# Mutational analysis of a minibinder against a restriction endonuclease S subunit

The target was restriction endonuclease subunit S from an unclassified Olsenella, possibly a single domain of it.

Target sequence: MKIEDICTRICSGGTPKSGKAEYYENGTIPWLNTKEINFNRIQATETFITEEGLNNSSAKWIKPHAVIVAMYGATAGRVAVAETPLTTNQACCNLEVDETIADYRYIYYWGWYRFSVPFSLGCKG

Starting binder sequence: MKSLYLIIRMPGFEVEFDFEFDEKGNPNVRYRRKPSKAKGPELEIKESEELSLKELKKAFDIIDKVIEEVKKEA

All structures and binding effects were predicted computationally, and none was measured experimentally.

## N28T/E47A

When N28T/E47A was introduced into the binder, predicted binding weakened. E47, on strand 4, had hydrogen-bonded to target Y106, whereas N28, on strand 3, had no persistent target contact. The variant could not be placed reliably on the target. Loss of the hydrogen bond was a plausible cause, although N28T may have contributed. The starting design remained the current lead.

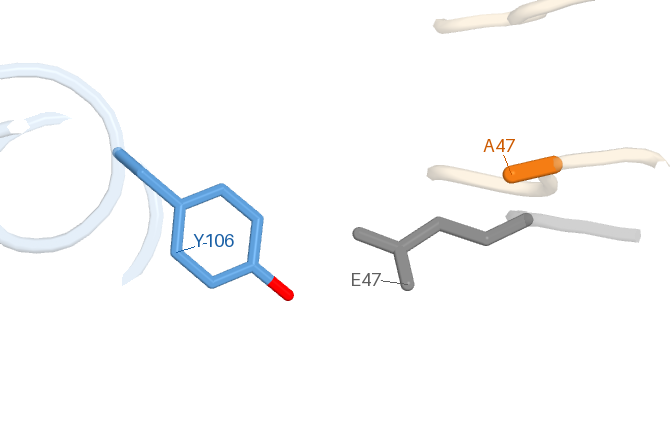
E47A beside target Y106, with the old side chain in gray, the new one in orange and the target residue in blue. The close-ups each come from a single predicted structure, whose polar contacts are dashed; the description keeps to bonds found in a majority of the models.

## D64S/I67L

D64S/I67L probably impaired binding, according to the prediction. On the binder helix, D64 had formed salt bridges with target R41 and R105 and a hydrogen bond with target Y109, which I67 only grazed. No dependable model of the new complex emerged, but a short, neutral serine would be unable to replace those salt bridges.

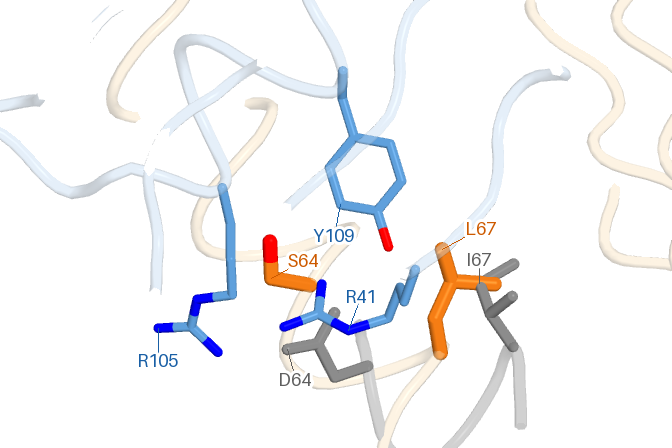
D64S/I67L with target R41, R105 and Y109.

## E47A/L56F

E47A/L56F yielded a binder predicted to grip the target less firmly than the current lead. L56, on the helix, had lightly touched target D103, and the contacts of its bulkier replacement were unknown because the binding mode was uncertain. Both variants containing E47A had now lost ground, which suggested, without proving, a role for the glutamate's contact with target Y106.

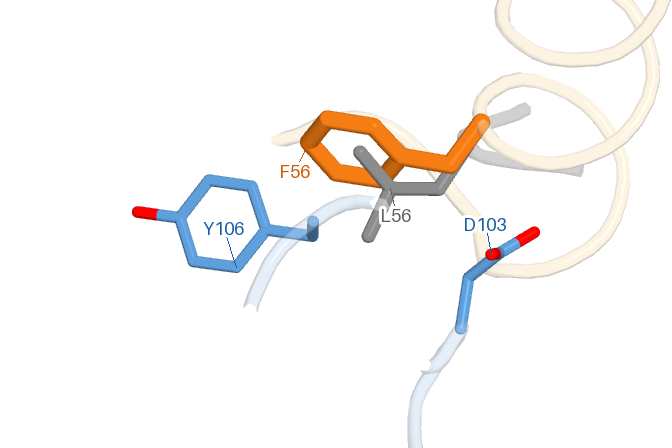
L56F with target D103 and Y106.

## E47W

With E47W alone, computed binding weakened, and the binder's position on the target was again unresolved. Tryptophan can stack against tyrosine, but here it apparently did not compensate for the carboxylate that had hydrogen-bonded to target Y106. This single mutation showed that binder position 47 mattered in its own right.

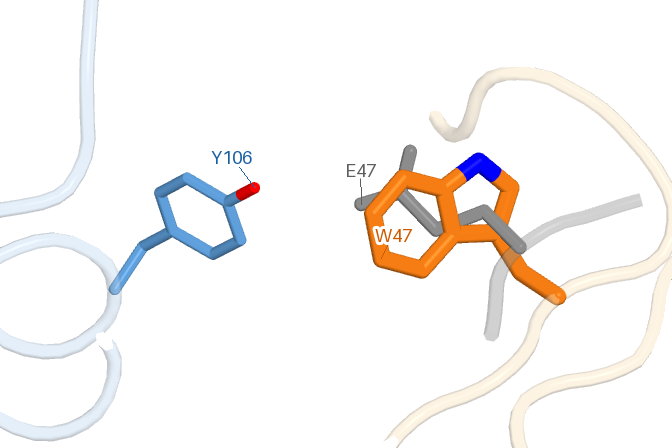
E47W next to target Y106.

## L6F/L43V

L6F/L43V was predicted to improve binding greatly. On strand 1, L6 had made no lasting target contact, whereas F6 lay against target Y109. On strand 4, L43 had rested on target Y113, and the shorter V43 met Y109 and W112 instead. Binder K57 lost contact with target D103, as did binder I63 with Y109.

The added ring and the strand-favoring valine may have fitted the sheet more closely to the aromatic face of the target helix, although their contributions were not separated. This variant became the current lead.

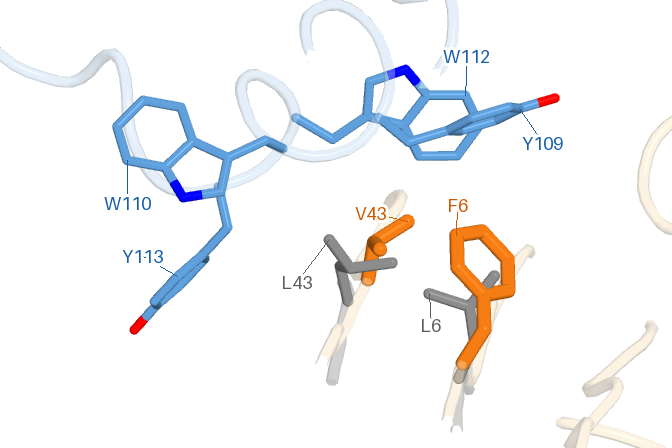
L6F/L43V with target Y109, W110, W112 and Y113.

## M10L/D64G

M10L/D64G gave a binder expected to hold the target far less firmly than the current lead. M10, on strand 1, had leaned on target W112, and D64 had linked target R41, R105 and Y109. The new complex could not be modelled with confidence. Glycine lacks a side chain for those polar bonds and tends to destabilize helices, so it was a likely cause, but the branched leucine may also have fitted poorly.

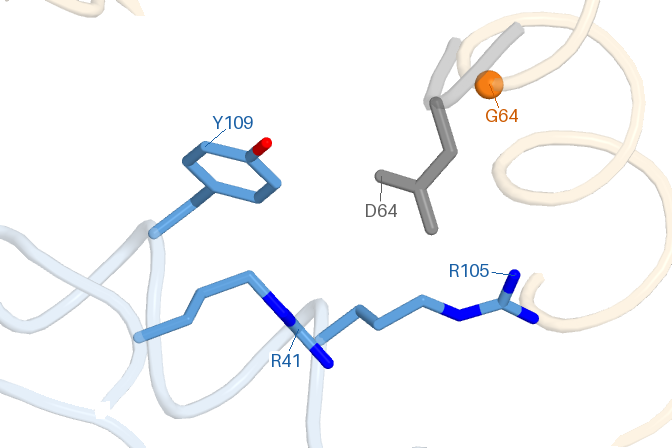
D64G with target R41, R105 and Y109.

## K57R/I67Q

On introduction of K57R/I67Q, predicted binding stayed about the same. Both helix positions had made only marginal contacts. R57 now hydrogen-bonded to the backbone of target E99, and Q67 to target Y109. The new bonds may have merely repaid the cost of removing water from polar groups, or the mutations may have offset each other. Neither was retained.

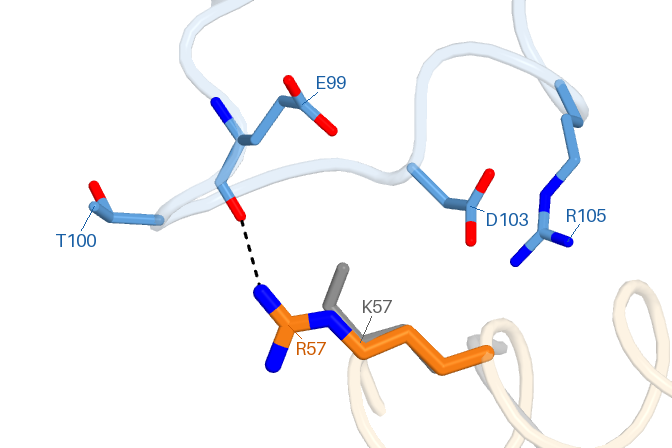
K57R with target E99, T100, D103 and R105.

## I8V/L56Q

I8V/L56Q strongly improved binding in the prediction. V8, on strand 1, preserved the contact that I8 had made with target W112. On the helix, L56 had rested against target Y106; Q56 did so too, while also contacting target D103 and hydrogen-bonding to its backbone.

Elsewhere, binder M10 reached target F39, F60 reached target D103, V43 shifted from target W112 to Y113, and L53 left target I101. An amide seemed well suited to the exposed backbone of this target loop, although the smaller valine could also have helped the interface settle. Both mutations were carried forward in the current lead.

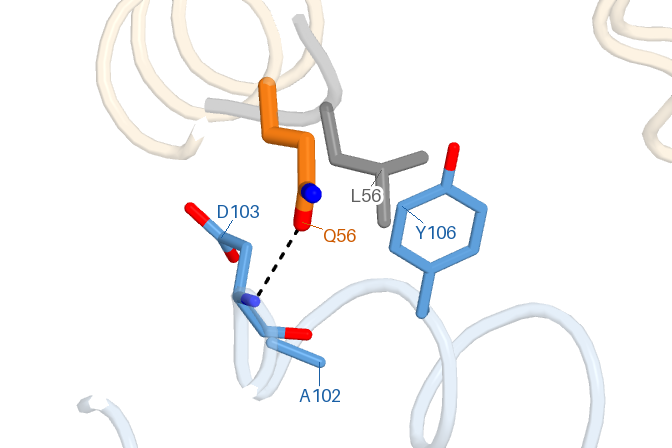
L56Q with target A102, D103 and Y106.

## I67V

I67V produced a binder with a much looser predicted grip. In the current lead, I67 sat against target Y109, but valine, shorter by one carbon, made no stable target contact. The sheet also readjusted: binder I45 moved from target Y106 to Y113, while M10 and V43 lost target F39 and Y113, respectively. Position 67 appeared to need enough length to reach the tyrosine, as glutamine had done earlier.

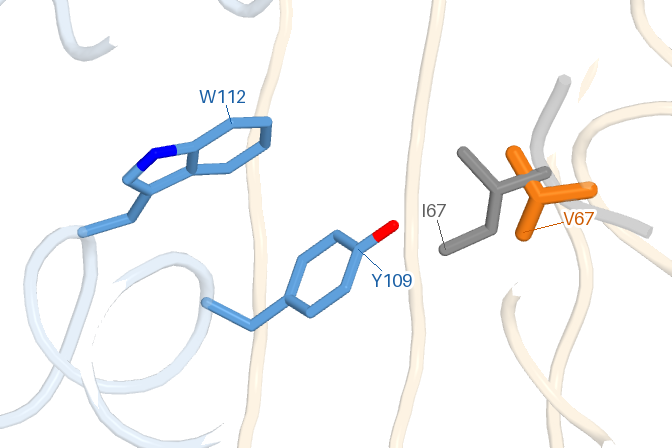
I67V with target Y109 and W112.

## F60L/I63L

When F60L/I63L was placed in the binder helix, modelled binding weakened sharply. F60 had spanned target D103, R105, Y106 and Y109, and L60 retained all but D103. L63 contacted target Y109 as I63 had.

Binder M10 lost target F39, E47 lost target Y106, and V43 moved from target Y113 to W112. A new salt bridge between binder K57 and target D103 did not rescue the variant. The leucines probably matched this surface less well, though neither was tested alone.

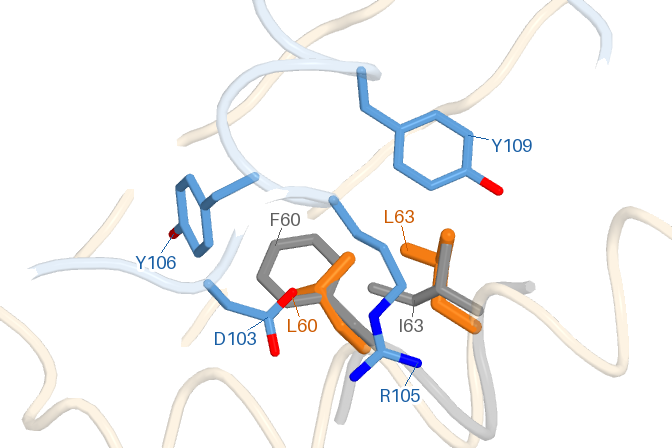
F60L/I63L with target D103, R105, Y106 and Y109.

## V8S/L51F

V8S/L51F was expected to impair binding severely. S8 gave up the contact of V8 with target W112. Loop residue L51 had only brushed target Y106, and F51 found no steady partner. Contacts of binder I45, F60 and K71 with target Y106, D103 and F39, respectively, also disappeared. A small polar serine was probably a poor partner for the tryptophan ring, although the loop mutation may have shared responsibility.

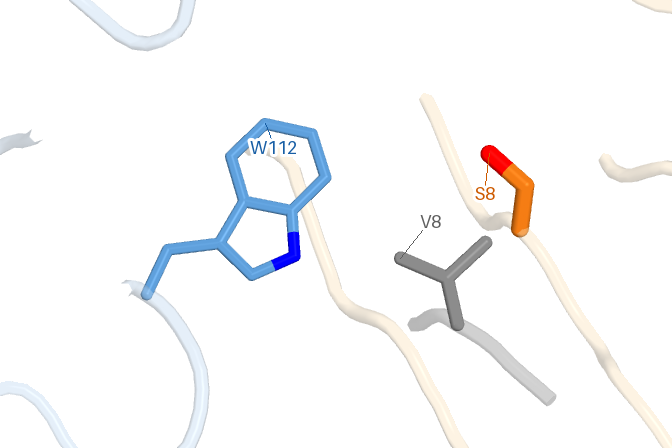
V8S beside target W112.

## F60L/K71M

F60L/K71M yielded a binder computed to grip far less firmly than the current lead. L60 reached the same target residues as F60. Near the end of the helix, K71 had hydrogen-bonded to the backbone of target F39, whereas M71, lacking a side-chain donor, only skimmed F39 and W112. Binder Q56 lost its packing against target D103, and V43 exchanged target Y113 for W112. The missing hydrogen bond, the missing ring or both could have explained the decline.

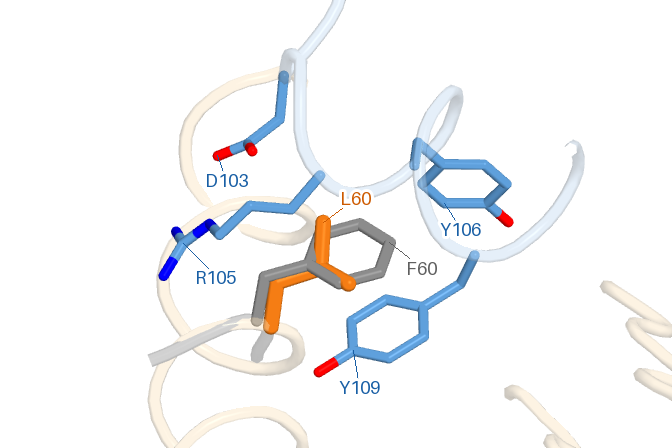
F60L with target D103, R105, Y106 and Y109.

## E50P

Once E50P was introduced, predicted binding improved. Neither residue made a sustained target contact from this loop between strand 4 and the helix, so the contacts did not explain the gain. Proline may have stiffened the loop in a favorable conformation. The variant became the current lead.

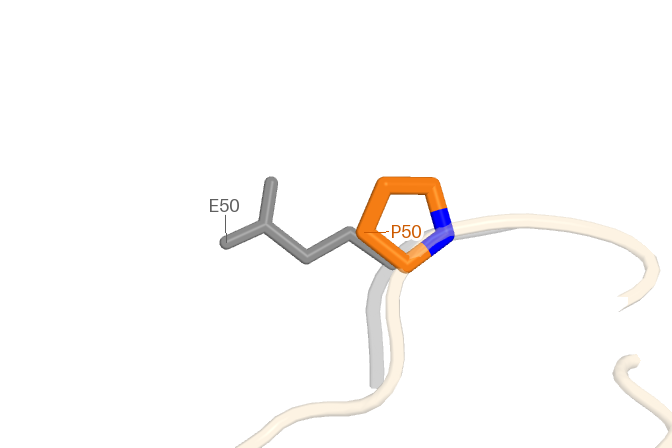
E50P, with no target residue close enough to be drawn.

## F60W

F60W probably impaired binding, as modelled. W60 still contacted target D103, R105, Y106 and Y109, but binder Q56, a helical turn away, no longer nestled against D103. The larger ring may have crowded a site that phenylalanine already filled.

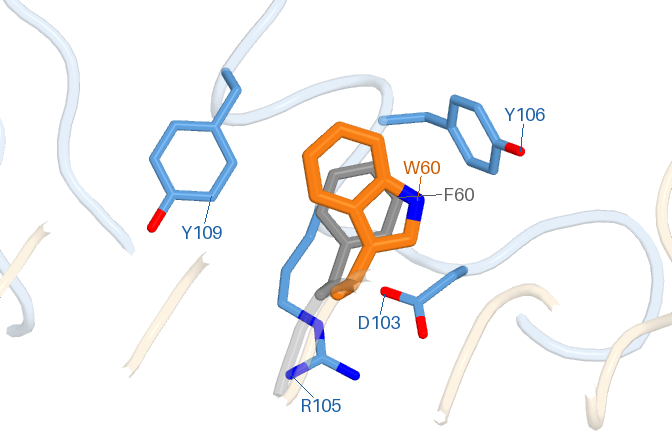
F60W among target D103, R105, Y106 and Y109.

## I45L

I45L gave a binder predicted to hold the target much less tightly. On strand 4, I45 had contacted target Y106 and W110, whereas L45 reached only Y106. Binder M10, P41 and V43 also lost target F39, S116 and Y113, respectively. Because isoleucine and leucine are isomers, the result pointed to shape: branching close to the backbone probably both supported the strand and suited the neighboring aromatic rings.

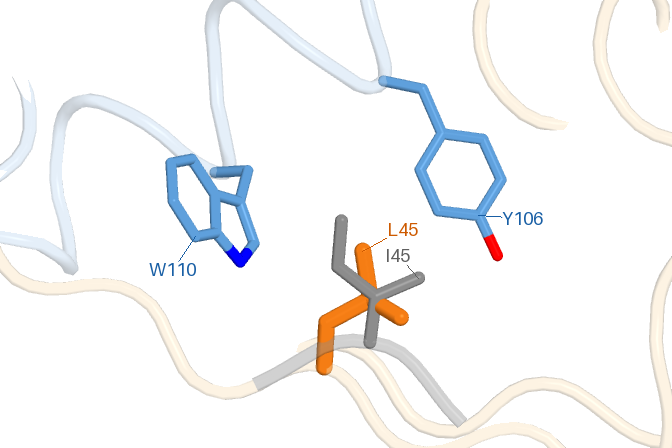
I45L with target Y106 and W110.

## Q56R

With Q56R in the binder, computed binding weakened greatly. Q56 had lain against target D103 and hydrogen-bonded to its backbone, while R56 contacted target Y106 instead. Binder E47 lost Y106, and although D64 gained packing against target R105, binder K57 came close to that like-charged arginine. The longer, positive side chain seemed unable to reproduce the fit of glutamine, supporting a direct role for Q56.

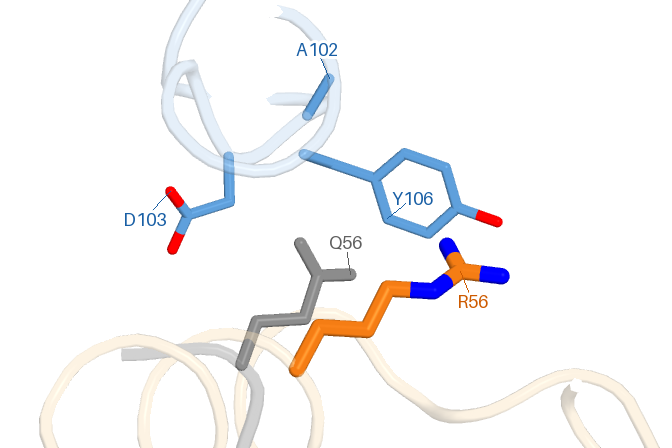
Q56R with target A102, D103 and Y106.

## F60A/K71E

F60A/K71E was predicted to impair binding substantially. A60 retained only target R105, and E71 lost the hydrogen bond to the backbone of target F39. Binder I45 moved from target Y106 to Y113, L51 and V43 picked up target Y106 and W112, and M10 and P41 lost target F39 and S116. Alanine probably left a gap in the interface, and a carboxylate could not replace lysine as a donor; their separate costs were unknown.

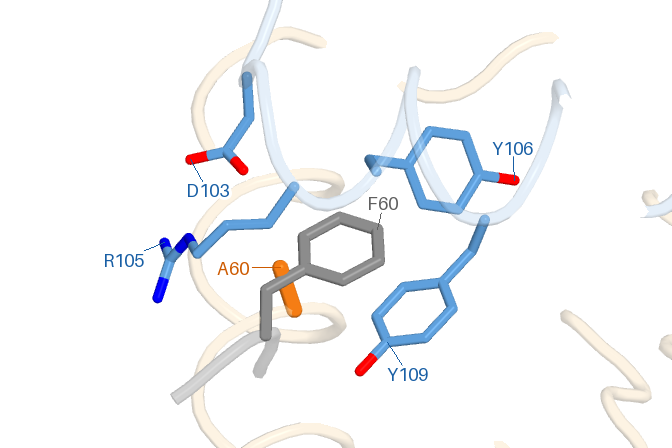
F60A with target D103, R105, Y106 and Y109.

## P41L/K57P

P41L/K57P produced a binder whose modelled grip was far weaker than that of the current lead. Loop residue P41 had contacted target F39, W112 and S116, and L41 lost S116. K57 had made a backbone hydrogen bond with target R105, whereas P57 scarcely reached D103 and R105.

Binder M10, V43 and I45 lost target F39, Y113 and W110, respectively, though V43 gained Y109. Introducing proline may have distorted the helix, and removing it may have loosened the loop.

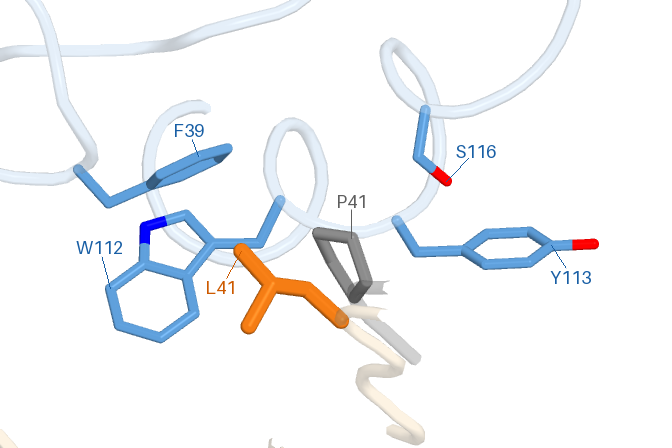
P41L with target F39, W112, Y113 and S116.

## F13V/D64Y

When F13V/D64Y was introduced, predicted binding fell steeply. On strand 2, V13 lost the glancing contact of F13 with target W112. Y64 lay against target R41, R105, Y108 and Y109 and hydrogen-bonded to target E83, but the salt bridges of D64 were gone.

Binder E68 paired with target R41 and V43 gained target W112, while M10, P41 and Q56 lost packing against target F39, S116 and D103. Broader contact apparently did not replace a negative charge between the arginines, although F13V could also have contributed.

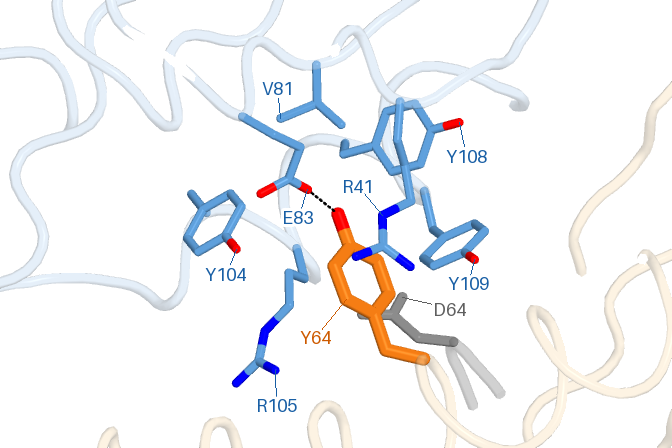
D64Y with surrounding target residues, including R41, E83, R105, Y108 and Y109.

## Final design: L6F/I8V/L43V/E50P/L56Q

The best design combined L6F/L43V, I8V/L56Q and E50P. Its interface was modelled with confidence, and it was predicted to bind far better than the starting design.

Final binder sequence: MKSLYFIVRMPGFEVEFDFEFDEKGNPNVRYRRKPSKAKGPEVEIKESEPLSLKEQKKAFDIIDKVIEEVKKEA

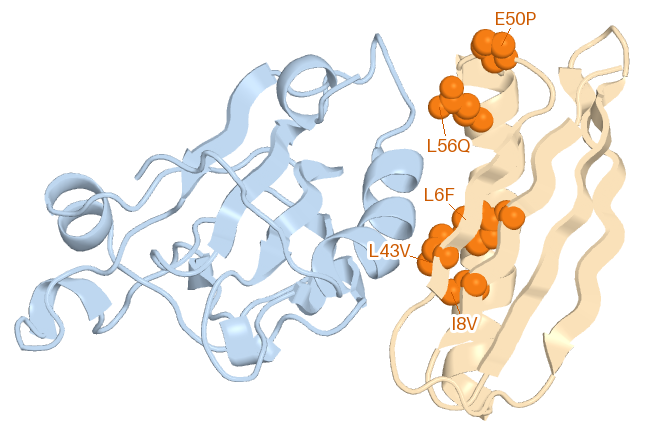
The final complex, with the target in pale blue, the binder in pale orange and side chains that differ from the start as orange spheres.

The predictions favored closely fitted nonpolar side chains over the target's aromatic surface. Binder F6, I63 and I67 met target Y109; V8, M10 and P41 covered target W112; V43 met target Y113; and I45 bridged target Y106 and W110. At binder position 60, phenylalanine was preferred to tryptophan, and variants containing leucine or alanine also fared worse.

Around this core, the favored binder offered specific polar partners: acidic D64 for target R41 and R105, D61 for R105, and the hydrogen-bonding side chains of Q56 and K71 for the target backbone at D103 and F39. It also kept E47 beside target Y106 and prolines at loop positions 41 and 50.

The predictions argued against shortening binder I67, changing the branching of I45, or placing arginine at 56 or tryptophan at 47. With less certainty, because the mutations came in pairs, they also disfavored removing the charge at 64, the lysine at 71 or the nonpolar side chain at 8, and putting proline into the helix at 57.